# Designing a minibinder against UPF0342 protein FN960_15080

The target is the Bacillaceae UPF0342 protein FN960_15080, or possibly one domain of it: MAQLQEKAQELKEALATSEEFKSLQSLHQQIEEDDIAKKMLDNFRQLQLELQQKQMQGVQISEEEAQKAQQQFELVQQHDLISQLMEAEQKLSVIIGDINKIITEPLEEIYGNPDQEQN

The starting design is a 92-residue minibinder: SPNLSPEEEKELERKLKKAAKVIRETLAKYMGMPPEETEKIAKTFVRLYKNEGKSIFEAFQEIAAKYAYLIPNFQYIIFLIFIKTIIIFKRN

Predicted starting complex, target first:
């Protein structure tokens, strides 16, 4: 128990000091200081939350709402700082995915992956 | 579905192929996901929607939950794919 927690704490510290994490932190700070980028990203995230909440309540998303959401994503992605943020998030997600694959490998060796979604 | 005509079935298969393509391409582009994993997710969507009768929303909610710790913090990419899929199914 204590050894596992100690190793997990060491992993957390390695991640937090990594260049990929530092790049993400820097881009978030740059966006916070750029009123246009911040507003664009906040508006998109708020739209995402609103549509997700409507779906959870059983309210269908209209084609007009879906089209607007797609157009807003395309605008947001074209912004230099936001596209850099998305790229940084992608790089970090790969790292976290690799870590998760490593730590779950012993369980997969015991149980296998019979429920993986393959035809 | 039990009430689909042959033309409706062909239309459904076309929409499912377009959705699977959007899933694979969007995950590869924005998440760097390898083809083996993107194909698995695309097949999962088709199974949930076509074989298990899930709504488009329910299918992507299950995908997001199932793959959350493999691809943390990028729920907006799954949302984008969901939105593109809604558009595919609402258009001809």
């Amino acid at each position: 128990m204590a050894q596992l927690q100690e190793k997990a704490q060491e992993l957390k510290e390695a991640l937090a000091t990594s260049e990929e994490f530092k790049s993400l932190q820097s881009l978030h700070q740059q966006i916070e200081e750029d009123d246009i980028a911040k507003k664009m990203l906040d508006n998109f995230r708020q739209l995402q939350l609103e549509l997700q909440q409507k779906q959870m309540q059983g309210v269908q998303i209209s084609e007009e709402e879906a089209q607007k959401a797609q157009q807003q994503f395309e605008l947001v992605q074209q912004h230099d700082l936001i596209s850099q943020l998305m790229e940084a998030e992608q790089k970090l997600s790969v790292i976290i995915g690799d870590i998760n694959k490593i730590i779950t490998e012993p369980l997969e060796e015991i149980y296998g992956n019979p429920d993986q979604e393959q035809n | 579905s039990p009430n689909l005509s042959p033309e409706e079935e062909k239309e459904l298969e076309r929409k499912l192929k377009k959705a699977a393509k959007v899933i694979r391409e969007t995950l590869a582009k924005y998440m760097g996901m390898p083809p083996e994993e993107t194909e698995k997710i695309a097949k999962t969507f088709v199974r949930l929607y076509k074989n298990e009768g899930k709504s488009i929303f329910e299918a992507f909610q299950e995908i997001a939950a199932k793959y959350a710790y493999l691809i943390p913090n990028f729920q907006y990419i799954i949302f984008l794919i969901f939105i593109k899929t809604i558009i595919i199914f609402k258009r001809n």

The site is mostly helical and mixes nonpolar side chains with many glutamines. Binder helix 4 supplies most of the starting interface, lying against target F44, L51, I61, A66, A69 and F73, while binder R91, just beyond it, forms a salt bridge with target E63. All structures and effects on binding described here come from a prediction model, not from experiments. Each candidate carries one mutation in the parent, the best binder design so far.

1. What does F79→S do in helix 4? It is predicted to diminish binding. The parent's phenylalanine rests against target F44, Q48, L51 and A69, whereas the serine candidate cannot be placed reliably. A small polar side chain probably leaves this largely nonpolar patch unfilled.

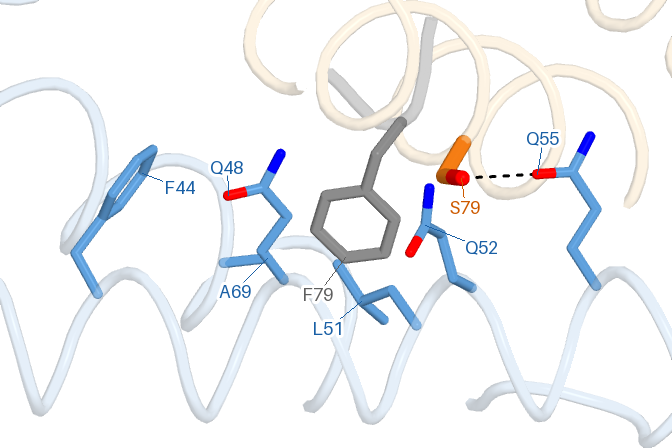
F79→S is shown with the old side chain in gray, the new one in orange, and target residues including F44, Q48 and L51 in blue. Only one of the repeated predictions is pictured each time, with dashes for its possible hydrogen bonds; the text goes by what most predictions agree on, which may be fewer bonds.

2. How does I87→V, further along helix 4, fare? The predicted effect is negative. Isoleucine contacts target A66, Q67 and Q70, and with valine the binding pose is uncertain. Valine keeps the branching but has one carbon fewer, so reach may matter here.

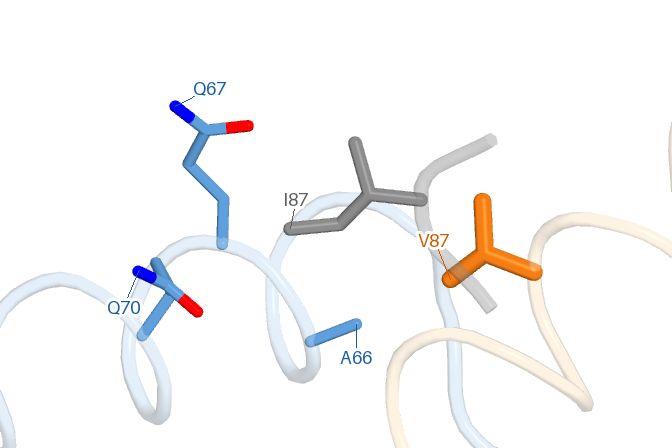
I87→V appears beside target A66, Q67 and Q70.

3. What follows from K90→R at the end of helix 4? Predicted binding is about the same, and the parent stays. Lysine lies against target S62 and E63. Arginine preserves the positive charge, which may suit the glutamate, but its pose is too uncertain to assign contacts.

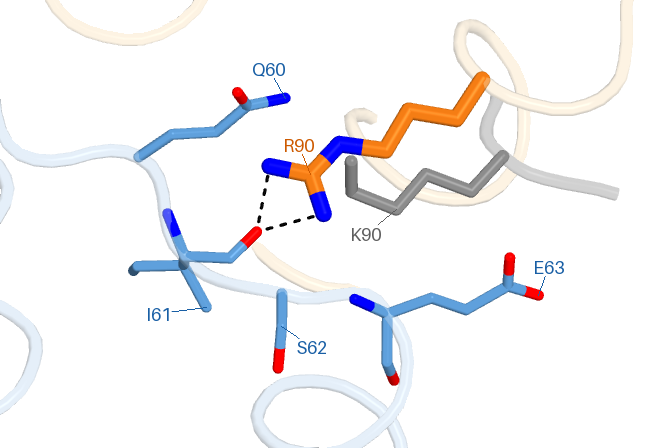
K90→R is drawn with target Q60, I61, S62 and E63.

4. And K90→H at the same position? The computed effect is neutral, so it is not kept. Histidine touches target E63 and hydrogen-bonds to the backbone of target I61. Binder Y76 gains a hydrogen bond to target R45, while binder F79 loses touch with target A69. As histidine is mostly uncharged, a full positive charge seems dispensable here.

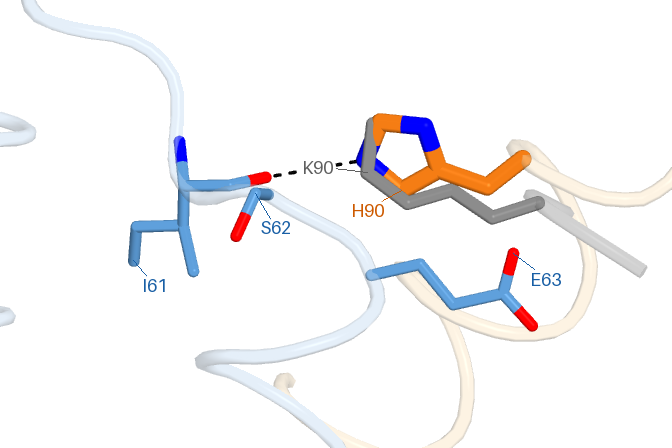
K90→H sits near target I61, S62 and E63.

5. How does the model judge F79→N? The mutation is expected to hurt. The ring's contacts with target F44, Q48, L51 and A69 give way to an unsettled pose. Asparagine is larger than serine, but its polar amide is presumably a poor substitute for a broad hydrophobic face.

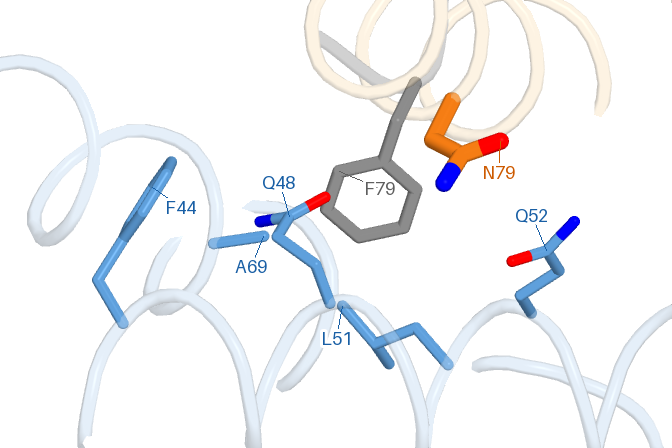
F79→N is shown among target F44, Q48, L51, Q52 and A69.

6. What does A65→K do in helix 3? It leaves predicted binding essentially unchanged, and the parent stands. Neither side chain makes a consistent contact with the target, so the added charge apparently has no partner.

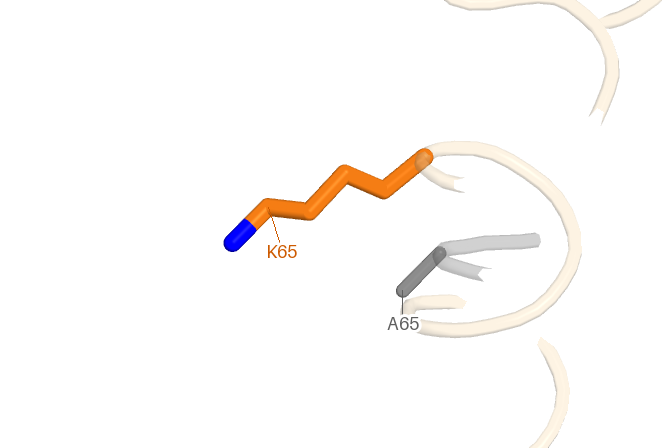
A65→K is shown with no target residue near enough to draw.

7. What comes of G32→A, in the loop after helix 1? It is predicted to boost binding, and this candidate becomes the parent. Both residues only graze target Q90. Elsewhere, binder Y69 and L70 gain contacts with target G97 and S93, respectively, and binder Y76 hydrogen-bonds to target R45. Alanine may act indirectly by restricting a flexible loop.

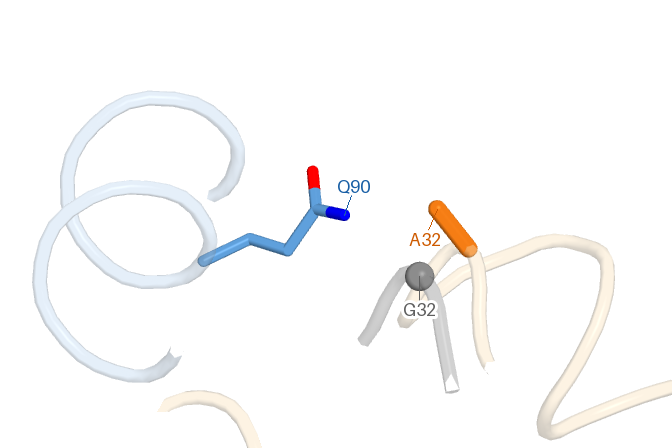
G32→A appears next to target Q90.

8. How does I86→L in helix 4 turn out? This candidate is less likely to bind, by the model. Isoleucine only brushes target I61 and A66, yet leucine leaves the pose in doubt. Such light contacts do not explain the result, though the two side chains differ in branching.

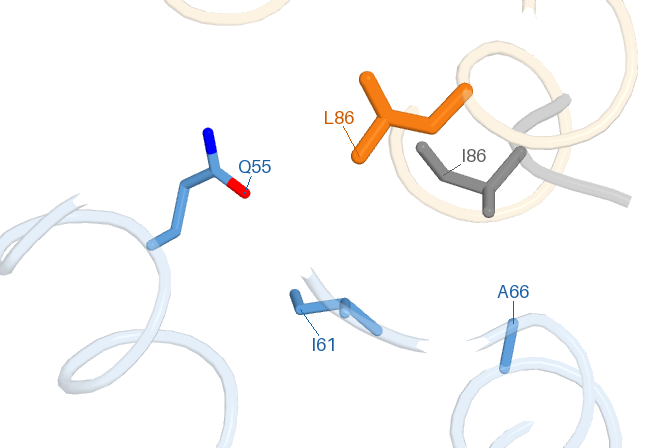
I86→L is drawn with target Q55, I61 and A66.

9. What is the effect of L70→N in helix 3? The model sees little difference, so leucine stays. Contact with target S93 becomes marginal, while neighboring binder I71 gains contact with that serine and binder Y69 loses target G97. These changes may roughly cancel.

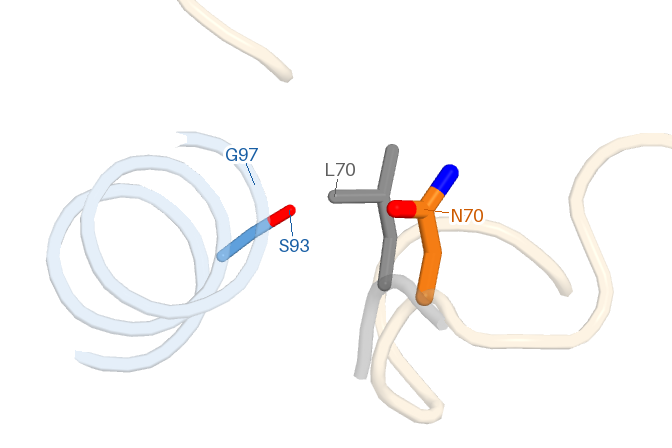
L70→N lies beside target S93 and G97.

10. What happens with M31→A in helix 1? It is computed to be unfavorable. Methionine hydrogen-bonds through its backbone to target Q90, and the alanine candidate has no dependable pose. Alanine could make the same bond, so the long side chain may serve to hold that backbone in place.

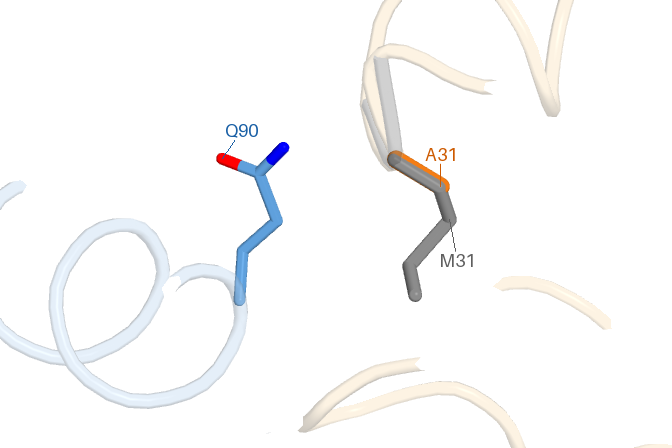
M31→A is laid onto the parent's pose, next to target Q90.

11. How does F79→H fare? The predicted effect is strongly negative. Phenylalanine in this parent nestles against target F44, Q48 and L51, but the histidine candidate finds no convincing placement. An aromatic ring alone seems insufficient when it is smaller and more polar.

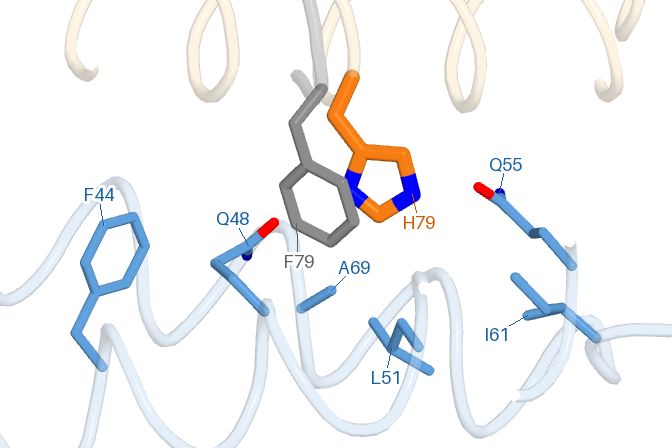
F79→H is shown with target residues including F44, Q48 and L51.

12. And F79→R? It is predicted to diminish binding. The packing against target F44, Q48 and L51 is again replaced by an uncertain pose. Arginine is large but charged, and together the substitutions here suggest that the patch needs nonpolar bulk.

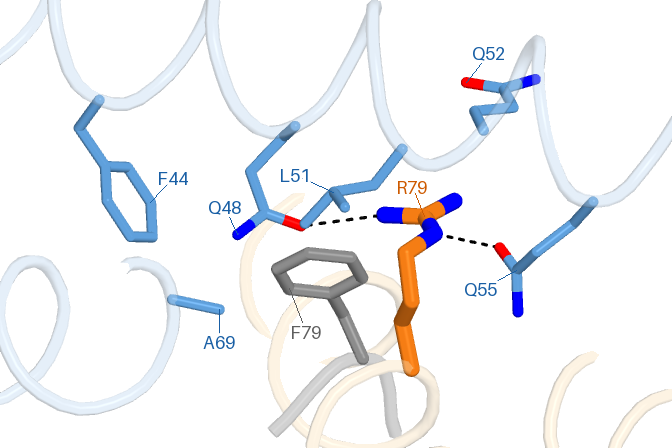
F79→R appears among target F44, Q48, L51 and their neighbors.

13. What does I71→G do in the loop before helix 4? It is computed to be favorable and is carried forward. Isoleucine contacts target E89 and L92 and makes a backbone hydrogen bond to target S93, whereas glycine has no lasting contact. Binder L70 now makes a backbone bond to that serine, and binder Y69 hydrogen-bonds to target N100 while leaving target G97. The bond from binder M31 to target Q90 is lost. Glycine's flexibility may let the end of helix 3 settle more comfortably.

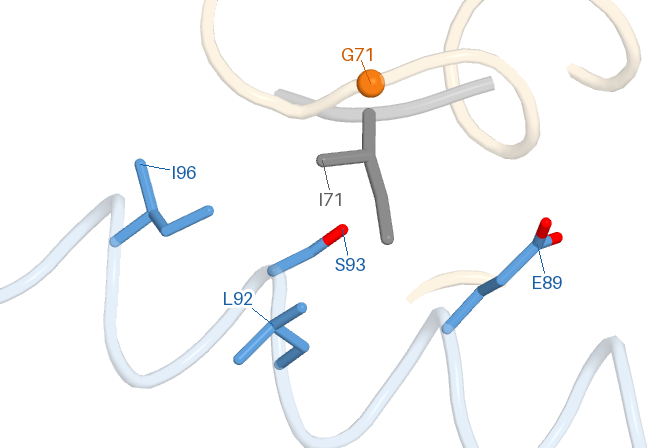
I71→G is drawn with target E89, L92, S93 and I96.

14. What follows from K84→Q in helix 4? It is expected to hurt. Either residue only skims target Q70, but binder I83, I87 and K90 lose their respective contacts with target A69, Q67 and S62. Removing the charge may alter how the helix sits.

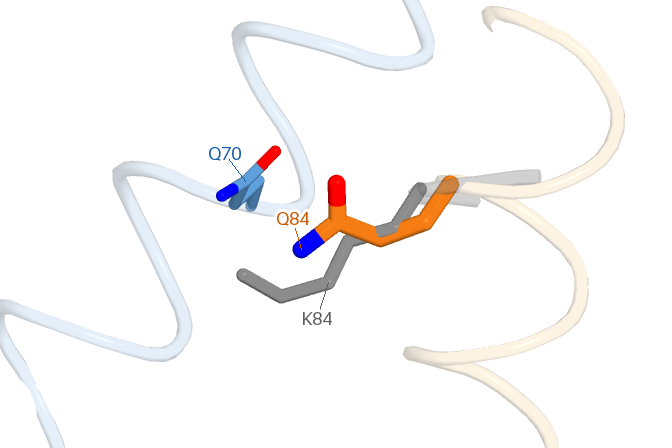
K84→Q sits near target Q70.

15. How does F82→W in helix 4 turn out? The candidate is much more likely to bind, by the model, and becomes the parent. Tryptophan retains phenylalanine's contacts with target Q55 and I61 and extends to target L51 and Q52. Binder Y30 also gains a backbone hydrogen bond to target Q90, and binder R91 settles against target E63. The larger ring probably covers surface that phenylalanine leaves open.

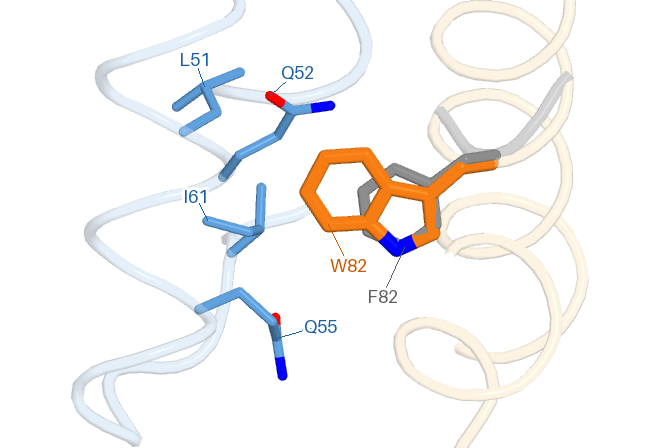
F82→W is shown among target L51, Q52, Q55 and I61.

16. What comes of L70→Q? The computed effect is negative. The backbone hydrogen bond to target S93 survives, but leucine's packing against that residue disappears. The lost packing may matter in this parent, although polar asparagine is tolerated in an earlier one, so polarity alone is no explanation.

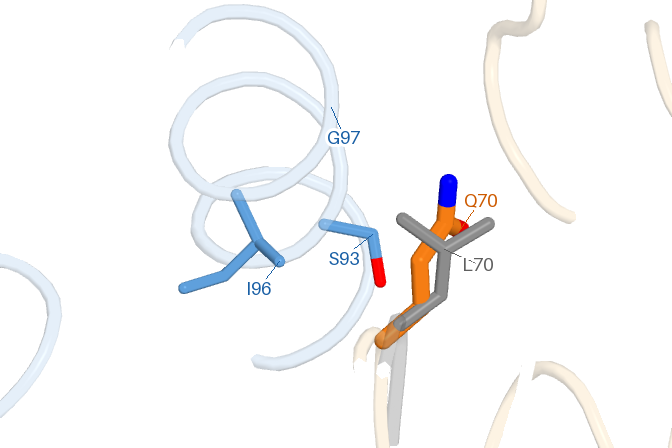
L70→Q appears with target S93, I96 and G97.

17. How does the model judge K84→R? It predicts no appreciable change, and lysine is retained. Lysine rests on target Q70 in this parent; arginine touches it more lightly, while binder I86 gains contact with target A66. Set beside the glutamine result, this suggests that positive charge is useful here, though no salt bridge accounts for it.

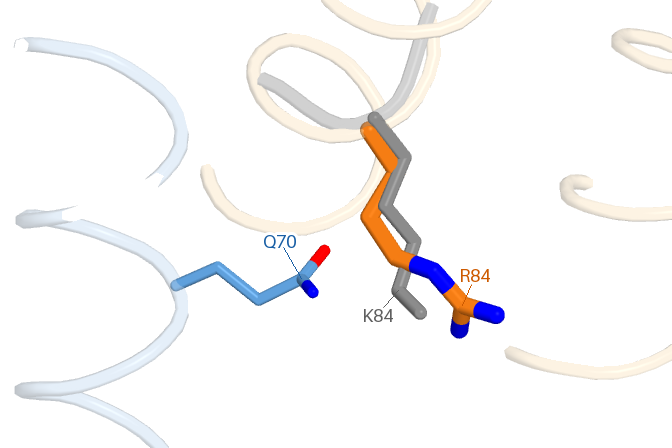
K84→R is drawn beside target Q70.

18. What happens with N73→L, early in helix 4? It is expected to help and is carried forward. Asparagine contacts target E89, while leucine spans target M86, E89 and Q90. Binder R47 also meets target E117, and binder K90 hydrogen-bonds to the backbone of target I61. Leucine plausibly suits the methionine and the hydrocarbon stems of its polar neighbors.

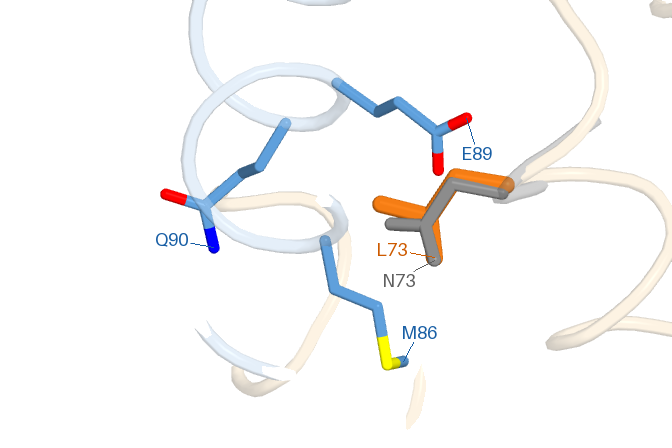
N73→L is shown with target M86, E89 and Q90.

19. What does M31→H do? It is computed to be unfavorable. Methionine lightly touches target Q90, S93 and V94; histidine makes a backbone hydrogen bond to that glutamine, and the pose shifts. Binder K29 gains a salt bridge to target E74, and binder Y30 hydrogen-bonds to target Q70 and E74. However, binder Y30 and A32 lose their hold on target Q90, and binder R47 leaves target E117. The new polar contacts apparently do not make up for losing the placement that methionine supports.

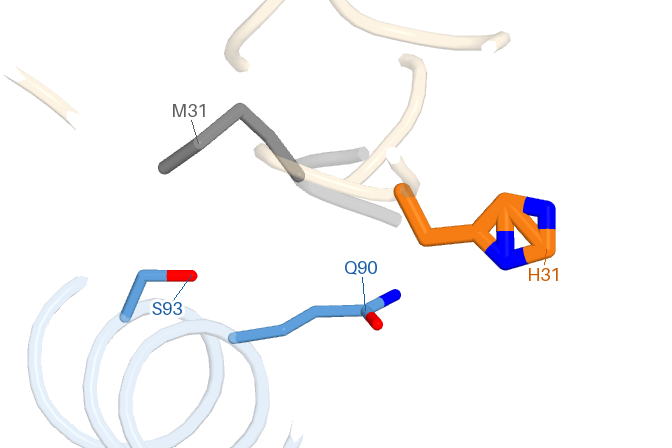
M31→H appears near target Q90 and S93.

The best design combines G32→A, I71→G, F82→W and N73→L, and is predicted to be far more likely to bind than the start, with a confidently modelled interface: SPNLSPEEEKELERKLKKAAKVIRETLAKYMAMPPEETEKIAKTFVRLYKNEGKSIFEAFQEIAAKYAYLGPLFQYIIFLIWIKTIIIFKRN

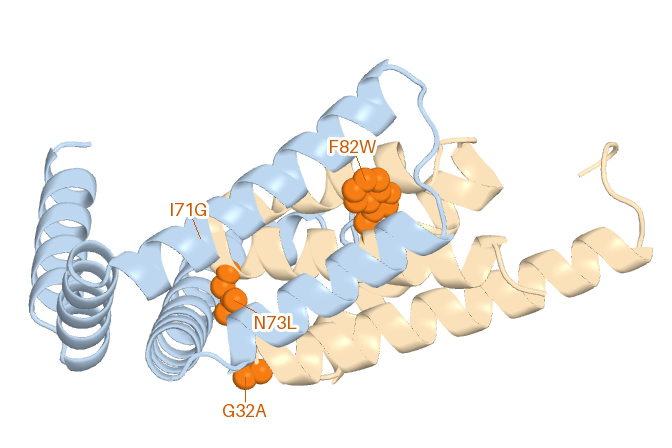
The final complex is shown with the target in pale blue, the binder in pale orange, and side chains that differ from the start as orange spheres.

The predictions favor a binder whose helix 4 presents large hydrophobic side chains: F79 against target F44, Q48 and L51, W82 across target L51, Q52, Q55 and I61, and L73 against target M86, E89 and Q90. They prefer isoleucine at binder positions 86 and 87 and lysine or arginine at 84, while position 90 accepts lysine, arginine or histidine. Elsewhere in the binder, they favor methionine at 31, alanine at 32 and glycine at 71, with Y69 and the backbone of L70 hydrogen-bonding to target N100 and S93, respectively.

The predictions argue against polar or charged residues at binder position 79, valine at 87, leucine at 86, glutamine at 70 or 84, and alanine or histidine at 31. Although the site is rich in polar residues, the model favors covering it with well-fitted nonpolar side chains.